# Designing a minibinder for a PemK/MazF family toxin

A tryptophan on a β-strand offers its broad aromatic ring at one site on the type II toxin-antitoxin system PemK/MazF family toxin from Faecalibaculum rodentium. Hydrophobic, polar and charged residues share the site, and an 84-residue minibinder meets them with its third and fourth helices.

Target sequence: MEDKEIKRGDVFWVDVPAFTRHVAQKIRPCVVISNDRVNKTDNNIMVVPLTHSIKRLDLACNVMVDSLHSVAKCNTVMTVGRELILSKYSEVTQWELQHISAAVATHICG

Starting binder sequence: SQLDLFMAEVRAVTTKKQLKKFFKKLRAYTKKNFDHEDPEVKEFLYMLNVMIPHVGDDLDDDDFIDYKDLGLHMAEVLKEIANQ

A model of the two together, with the target as the first chain:
Amino acid sequence: MEDKEIKRGDVFWVDVPAFTRHVAQKIRPCVVISNDRVNKTDNNIMVVPLTHSIKRLDLACNVMVDSLHSVAKCNTVMTVGRELILSKYSEVTQWELQHISAAVATHICG
Amino acid sequence: SQLDLFMAEVRAVTTKKQLKKFFKKLRAYTKKNFDHEDPEVKEFLYMLNVMIPHVGDDLDDDDFIDYKDLGLHMAEVLKEIANQ
Repeated sequence: MEDKEIKRGDVFWVDVPAFTRHVAQKIRPCVVISNDRVNKTDNNIMVVPLTHSIKRLDLACNVMVDSLHSVAKCNTVMTVGRELILSKYSEVTQWELQHISAAVATHICG
Repeated sequence: SQLDLFMAEVRAVTTKKQLKKFFKKLRAYTKKNFDHEDPEVKEFLYMLNVMIPHVGDDLDDDDFIDYKDLGLHMAEVLKEIANQ
């Protein structure tokens, strides 16, 4: 895999491995939420998946990303190796990134 | 161009079967027309090989929408590679 510049707020296609036998391996768009100091030096990148499904926007962990017509699933924080981060798709706005980060923090801490 | 035709095709896709057929056609086109030793082409083919098995009957409707957008993105990437 080529070394690529990975920045907080970037949206990449990510090869998400099966976490259980009920969840198949899938290519998913994911927002990078780990900070850029970590992103420069660590093989492990923290991401949140996006979906176009708006079915559960009533859940606080599901944050609308208007610029991409997508929902960030902020209860589904994943750490993936750099080799599983594929093509860059887009990037979220700074406001969207702050909203996603806040939703993740709230889901963890209340 | 053929890549522009692929982008038009994927926009017109309405079923999972059509979407899988599109990705298989894109994979076949890439294998025939691009240098398999090019690292960008290798990554492109890797993505297709990982995703094509999952575009079938077990792809839910939410994933279908996401994979249509991926298909459009991949056609754009291939066009960029062709212009190098």

All structures here are computed, and each substitution's effect is inferred from the predicted interface rather than measured.

1. What happens when the binder's Asp66 goes to Thr and Leu70 to Ile? The modelled interaction gets much stronger, and this design becomes the running best. On helix 4, Asp66 lay against the target's Thr51 and hydrogen-bonded to the His52 backbone, whereas Thr only grazes Trp13, Ile27, Pro29 and His52. Ile70 meets the target's Trp13 and Ile27, as Leu did. Removing a charge beside these largely nonpolar residues may help, but the substitutions arrive together, so neither can claim the gain.

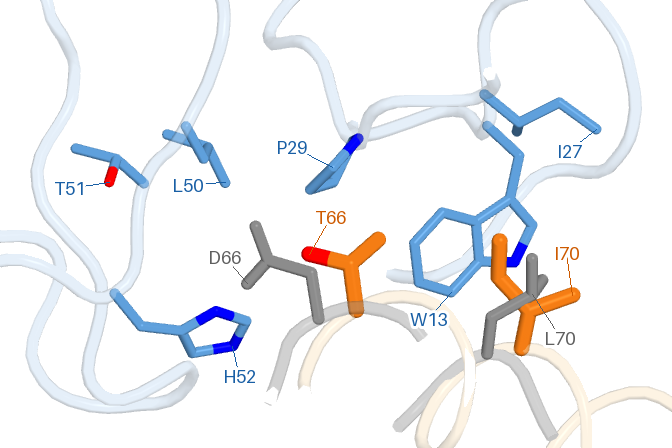
Asp66 to Thr and Leu70 to Ile, with old side chains gray, new ones orange, and target residues including Trp13, Ile27, Pro29 and His52 blue. Throughout, dashed lines are the polar contacts of just the one model drawn; some don't hold up in repeat predictions, and the text doesn't count them.

2. How does the binder fare with Val50 to Ile and Thr66 to Asp? Predicted affinity is lower, so neither is kept. On helix 3, the larger Ile50 retains valine's contacts with the target's Gln25 and Ile27 and also reaches Asp15 and Lys26. Asp66 replaces threonine's light touch with a contact to the target's Pro29 and a hydrogen bond to His52. Extra contacts do not guarantee a better design, and these leave the decline unexplained.

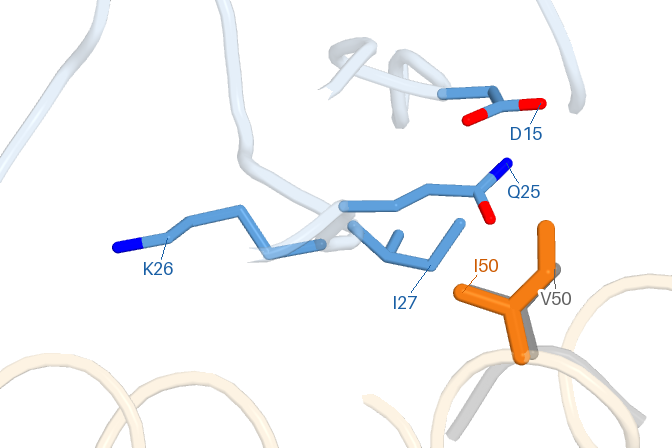
Val50 to Ile beside the target's Asp15, Gln25, Lys26 and Ile27.

3. What does His54 to Gln do on the binder's helix 3? The predicted effect is positive, and Gln54 joins the running best. Histidine rested against the target's Lys26, while glutamine hydrogen-bonds to the backbone of Gln25. Its flexible side chain and amide tip probably suit that exposed backbone better than a rigid ring does.

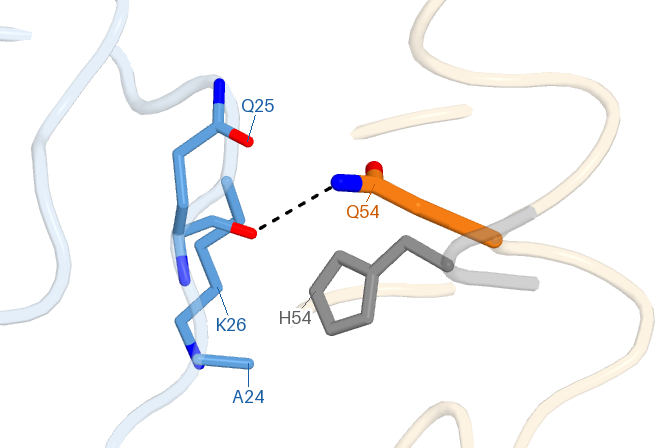
His54 to Gln with the target's Ala24, Gln25 and Lys26.

4. What about Tyr46 to Leu together with Asp69 to Trp? The modelled interaction weakens, and the running best stands. The binder's Tyr46 hydrogen-bonded to the target's Asp15 and touched Leu86, but Leu finds no lasting partner. Trp69 trades aspartate's hydrogen bond to the target's His52 for one to Tyr89, and spreads across Trp13, Pro29, His52 and Tyr89. That new surface may fail to repay the loss of tyrosine, or the bulky ring may itself be a burden.

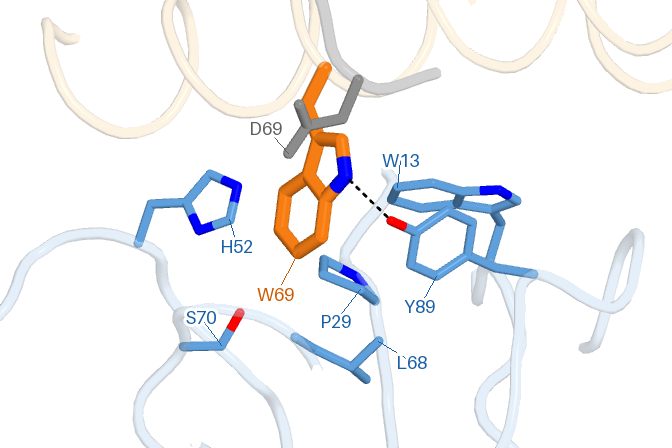
Asp69 to Trp among the target's Trp13, Pro29, His52 and Tyr89.

5. What comes of shortening two binder side chains, Glu43 to Ala and Ile70 to Ala? Predicted affinity is much higher, and both are carried forward. Ala43 gives up a salt bridge to the target's Lys4 but stays against Leu86. Ala70 keeps its contact with the target's Trp13 and lets go of Ile27. Elsewhere, the binder's Glu40 gains a hydrogen bond to the target's Ser87. Smaller side chains may let the helices settle more comfortably, though this design cannot separate their contributions.

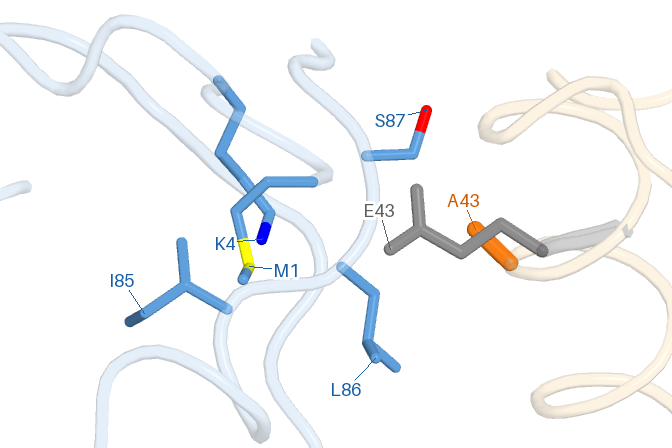
Glu43 to Ala near the target's Lys4, Leu86 and Ser87.

6. How does Asp62 to Leu play out on the binder's helix 4? The predicted effect is strongly negative, and Asp stays. Aspartate formed a salt bridge with the target's Arg28 and hydrogen bonds to Thr51 and the His52 backbone. With leucine, the binder cannot be placed reliably, so there are no new contacts to read. A hydrocarbon side chain can make none of those polar bonds, which is the likely cause.

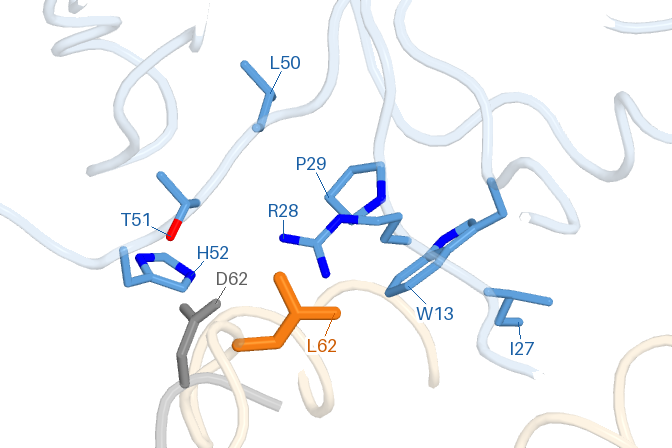
Asp62 to Leu with target residues including Arg28, Thr51 and His52.

7. What follows from Phe44 to Leu and Ile65 to Gln? Predicted affinity is about the same, and the running best is retained. Either residue at binder position 44 only brushes the target's Ser87, and Gln65 leans on the target's His52 as Ile did. Both positions appear to allow some variety.

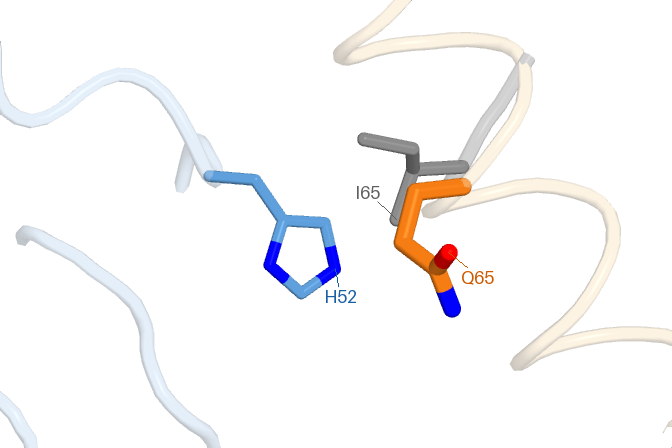
Ile65 to Gln next to the target's His52.

8. What if Asp62 to Leu is paired with Ala70 to Ile? The modelled interaction gets much weaker, and both are dropped. Leu62 touches the target's His52 and Ser53, but aspartate's bonds to Arg28, Thr51 and the His52 backbone are gone. Ile70 reaches the target's Ile27 as well as Trp13. Since Leu62 alone was already very costly, the missing polar bonds could account for the result without any harm from Ile70.

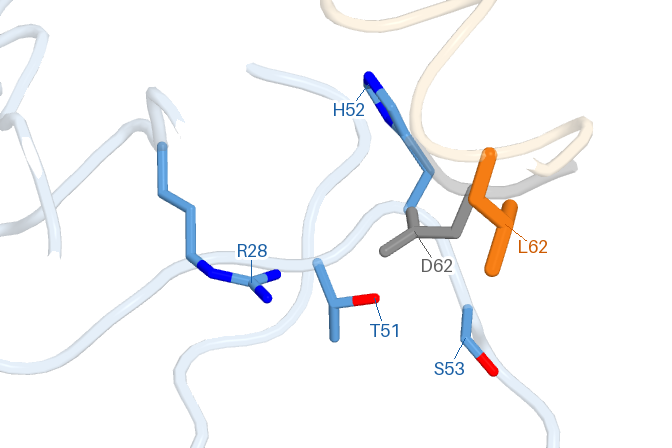
Asp62 to Leu beside the target's Arg28, Thr51, His52 and Ser53.

9. How do Tyr46 to Phe and Ile65 to Val affect the binder? Predicted affinity is far lower, so the running best holds. Phe46 still touches the target's Leu86, but it lacks the hydroxyl that hydrogen-bonded to Asp15 and no longer contacts that residue. Val65 preserves isoleucine's contact with the target's His52. The lost hydroxyl is the likelier explanation, although it is not tested alone.

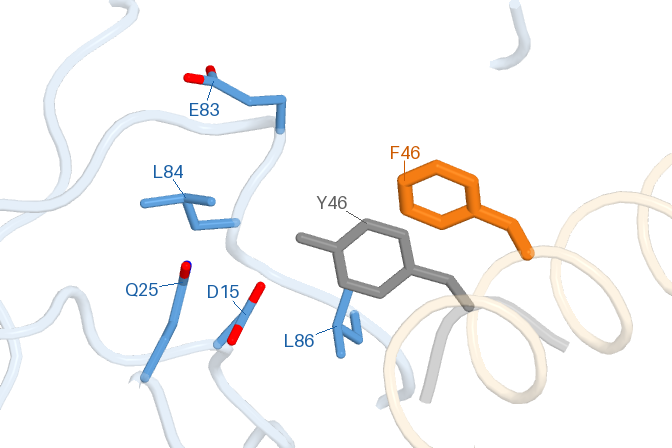
Tyr46 to Phe with the target's Asp15, Gln25, Leu84 and Leu86.

10. What does Ala70 to Leu do by itself? It has a large negative predicted effect, and Ala remains. Leucine adds a contact with the target's Ile27 to alanine's with Trp13. Over on helix 3, however, the binder's Glu40, Ala43 and Tyr46 lose interactions with the target's Ser87, Leu86 and Asp15, respectively. This suggests that bulk at position 70 shifts how the whole binder sits.

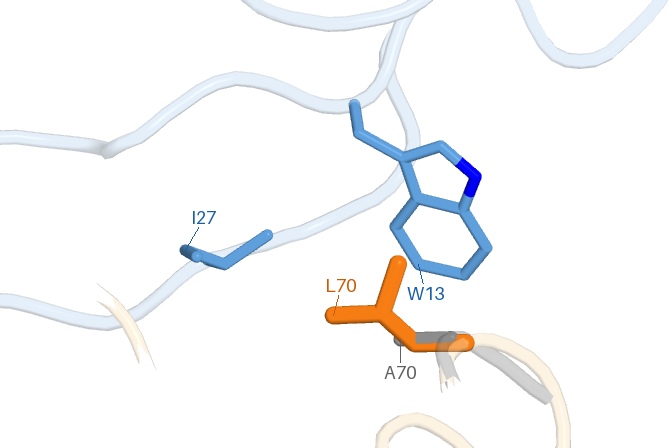
Ala70 to Leu alongside the target's Trp13 and Ile27.

11. Where do Asp62 to Asn and Tyr67 to Asp lead? The modelled interaction becomes far weaker, and neither is adopted. No dependable arrangement of the complex emerges, so only the old contacts offer clues. Asn lacks the charge that Asp62 paired with the target's Arg28. The binder's Tyr67 lay against the target's Ile27 and hydrogen-bonded to its backbone, a role that a short, charged aspartate is unlikely to fill. Either loss could be responsible.

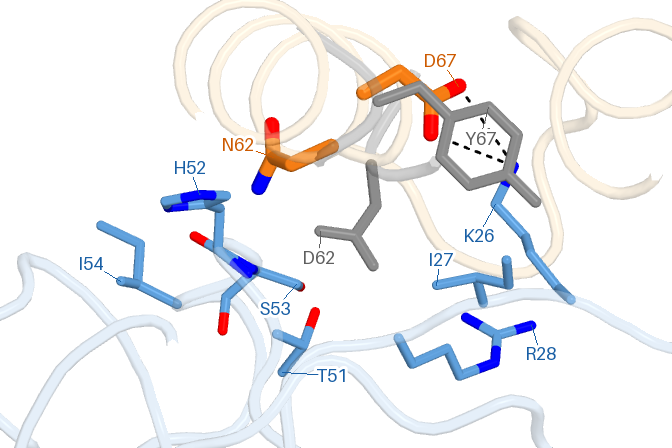
Asp62 to Asn and Tyr67 to Asp with the target's Ile27, Arg28, Thr51 and His52.

12. What is the effect of Thr66 to Arg? Predicted affinity drops, and Thr is kept. Arginine maintains threonine's contacts with the target's Trp13 and Pro29 and adds a hydrogen bond to the backbone of the target's Leu50. Meanwhile, the binder's Asp62 and Asp63 lose their salt bridges to the target's Arg28. A new positive charge nearby may disturb that pairing.

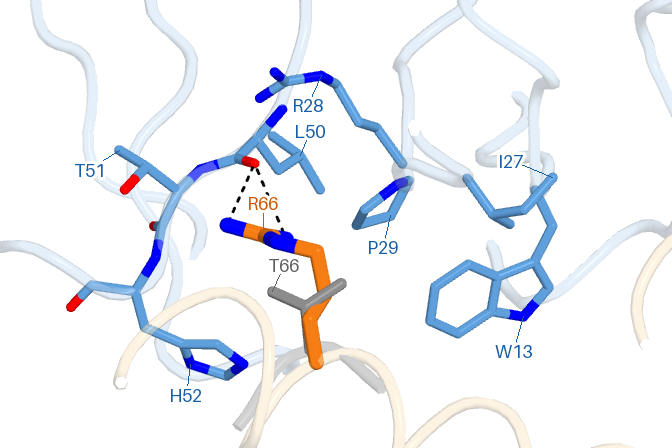
Thr66 to Arg among the target's Trp13, Arg28, Pro29 and Leu50.

13. How does the binder respond to Tyr46 to Arg and Met47 to Val? The predicted effect is sharply negative, leaving the running best in place. The binder's position becomes too uncertain to assign contacts. Tyr46 had engaged the target's Asp15 and Leu86, while Met47 spanned Trp13, Ile27 and Leu86. Valine is probably too short to cover that hydrophobic patch, and arginine may be a poor stand-in for the ring, but their effects cannot be separated.

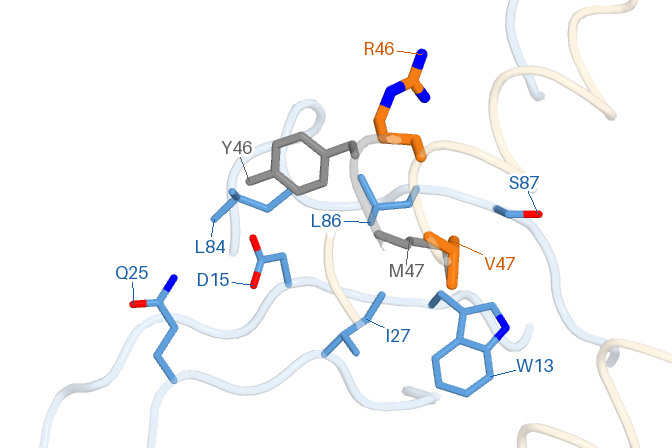
Tyr46 to Arg and Met47 to Val with the target's Trp13, Asp15, Ile27 and Leu86.

14. What happens with Phe44 to Asn and Gln54 to Thr? The modelled interaction is essentially unchanged, and the pair is not carried forward. Asn44 loses phenylalanine's faint contact with the target's Ser87. Thr54 only skims the target's Gln25, where glutamine bonded to the backbone. That bond therefore seems dispensable here, and the earlier gain at position 54 may owe something to removing histidine.

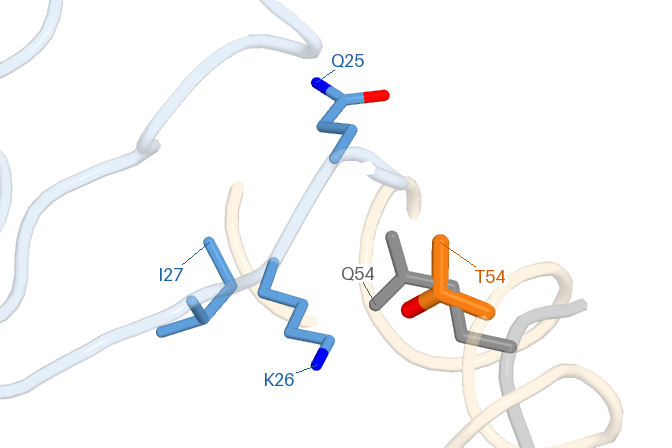
Gln54 to Thr beside the target's Gln25, Lys26 and Ile27.

15. What about Glu40 to His on the binder's helix 3? The predicted effect is roughly neutral, and Glu stays. Its hydrogen bond to the target's Ser87 disappears, and histidine makes no consistent contact in return. That bond apparently contributes little.

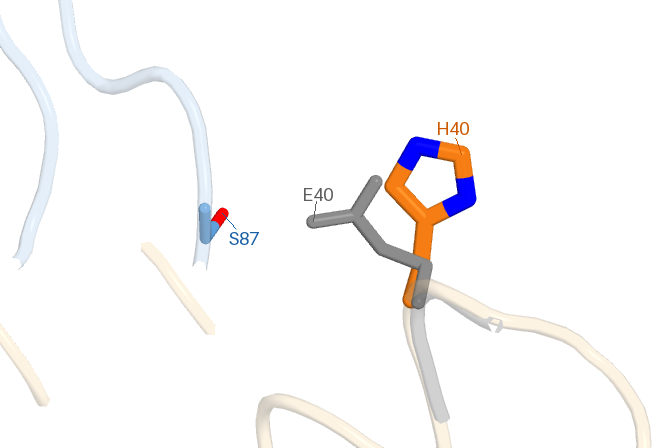
Glu40 to His near the target's Ser87.

16. How does Val50 to Leu turn out? Predicted affinity is lower, so Val is retained. Valine sat against the target's Gln25 and Ile27, while leucine meets Asp15 and Leu86 instead. The binder's Tyr46 also loses its hydrogen bond to the target's Asp15, suggesting that the longer side chain intrudes on tyrosine's space.

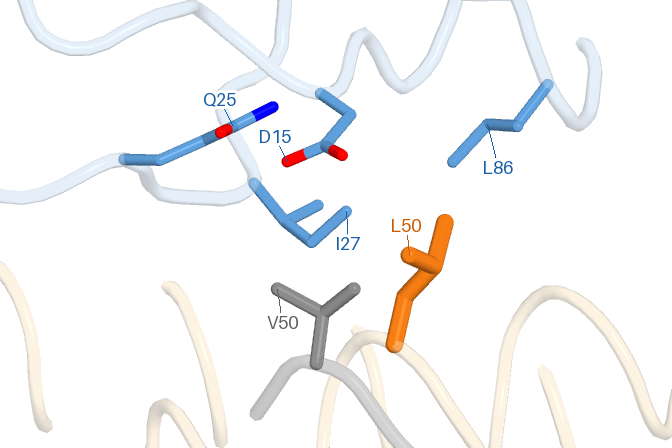
Val50 to Leu with the target's Asp15, Gln25, Ile27 and Leu86.

The best overall is design 5, with much higher predicted affinity than the start. It differs from the starting binder by Glu43 to Ala, His54 to Gln, Asp66 to Thr and Leu70 to Ala.

Final binder sequence: SQLDLFMAEVRAVTTKKQLKKFFKKLRAYTKKNFDHEDPEVKAFLYMLNVMIPQVGDDLDDDDFITYKDAGLHMAEVLKEIANQ

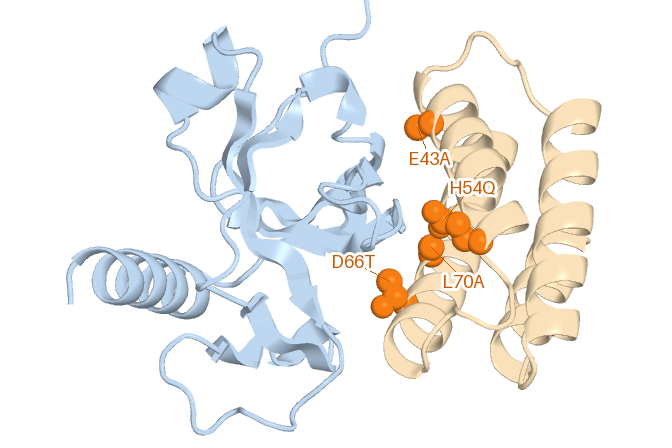
The whole final complex, with the target pale blue, the binder pale orange and the side chains that differ from the start as orange spheres.

Against this target, the predictions favor a closely fitted hydrophobic center flanked by specific polar bonds. In the center, the binder's long, flexible Met47 covers the target's Trp13, Ile27 and Leu86, and its Tyr67 meets Ile27. The clearest polar preference is aspartate at binder position 62, facing the target's Arg28, Thr51 and His52. Tyrosine at position 46 offers a hydroxyl to the target's Asp15, though the evidence for positions 46, 47 and 67 comes only from paired substitutions.

Around these residues, the predictions favor small side chains on the binder: alanine at 70, valine at 50, uncharged threonine at 66 and, less certainly, alanine at 43. Glutamine is preferred to histidine at 54, while positions 40, 44 and 65 appear more tolerant. The changes to avoid are leucine at 50 or 70, arginine at 66, and a hydrophobic replacement for Asp62.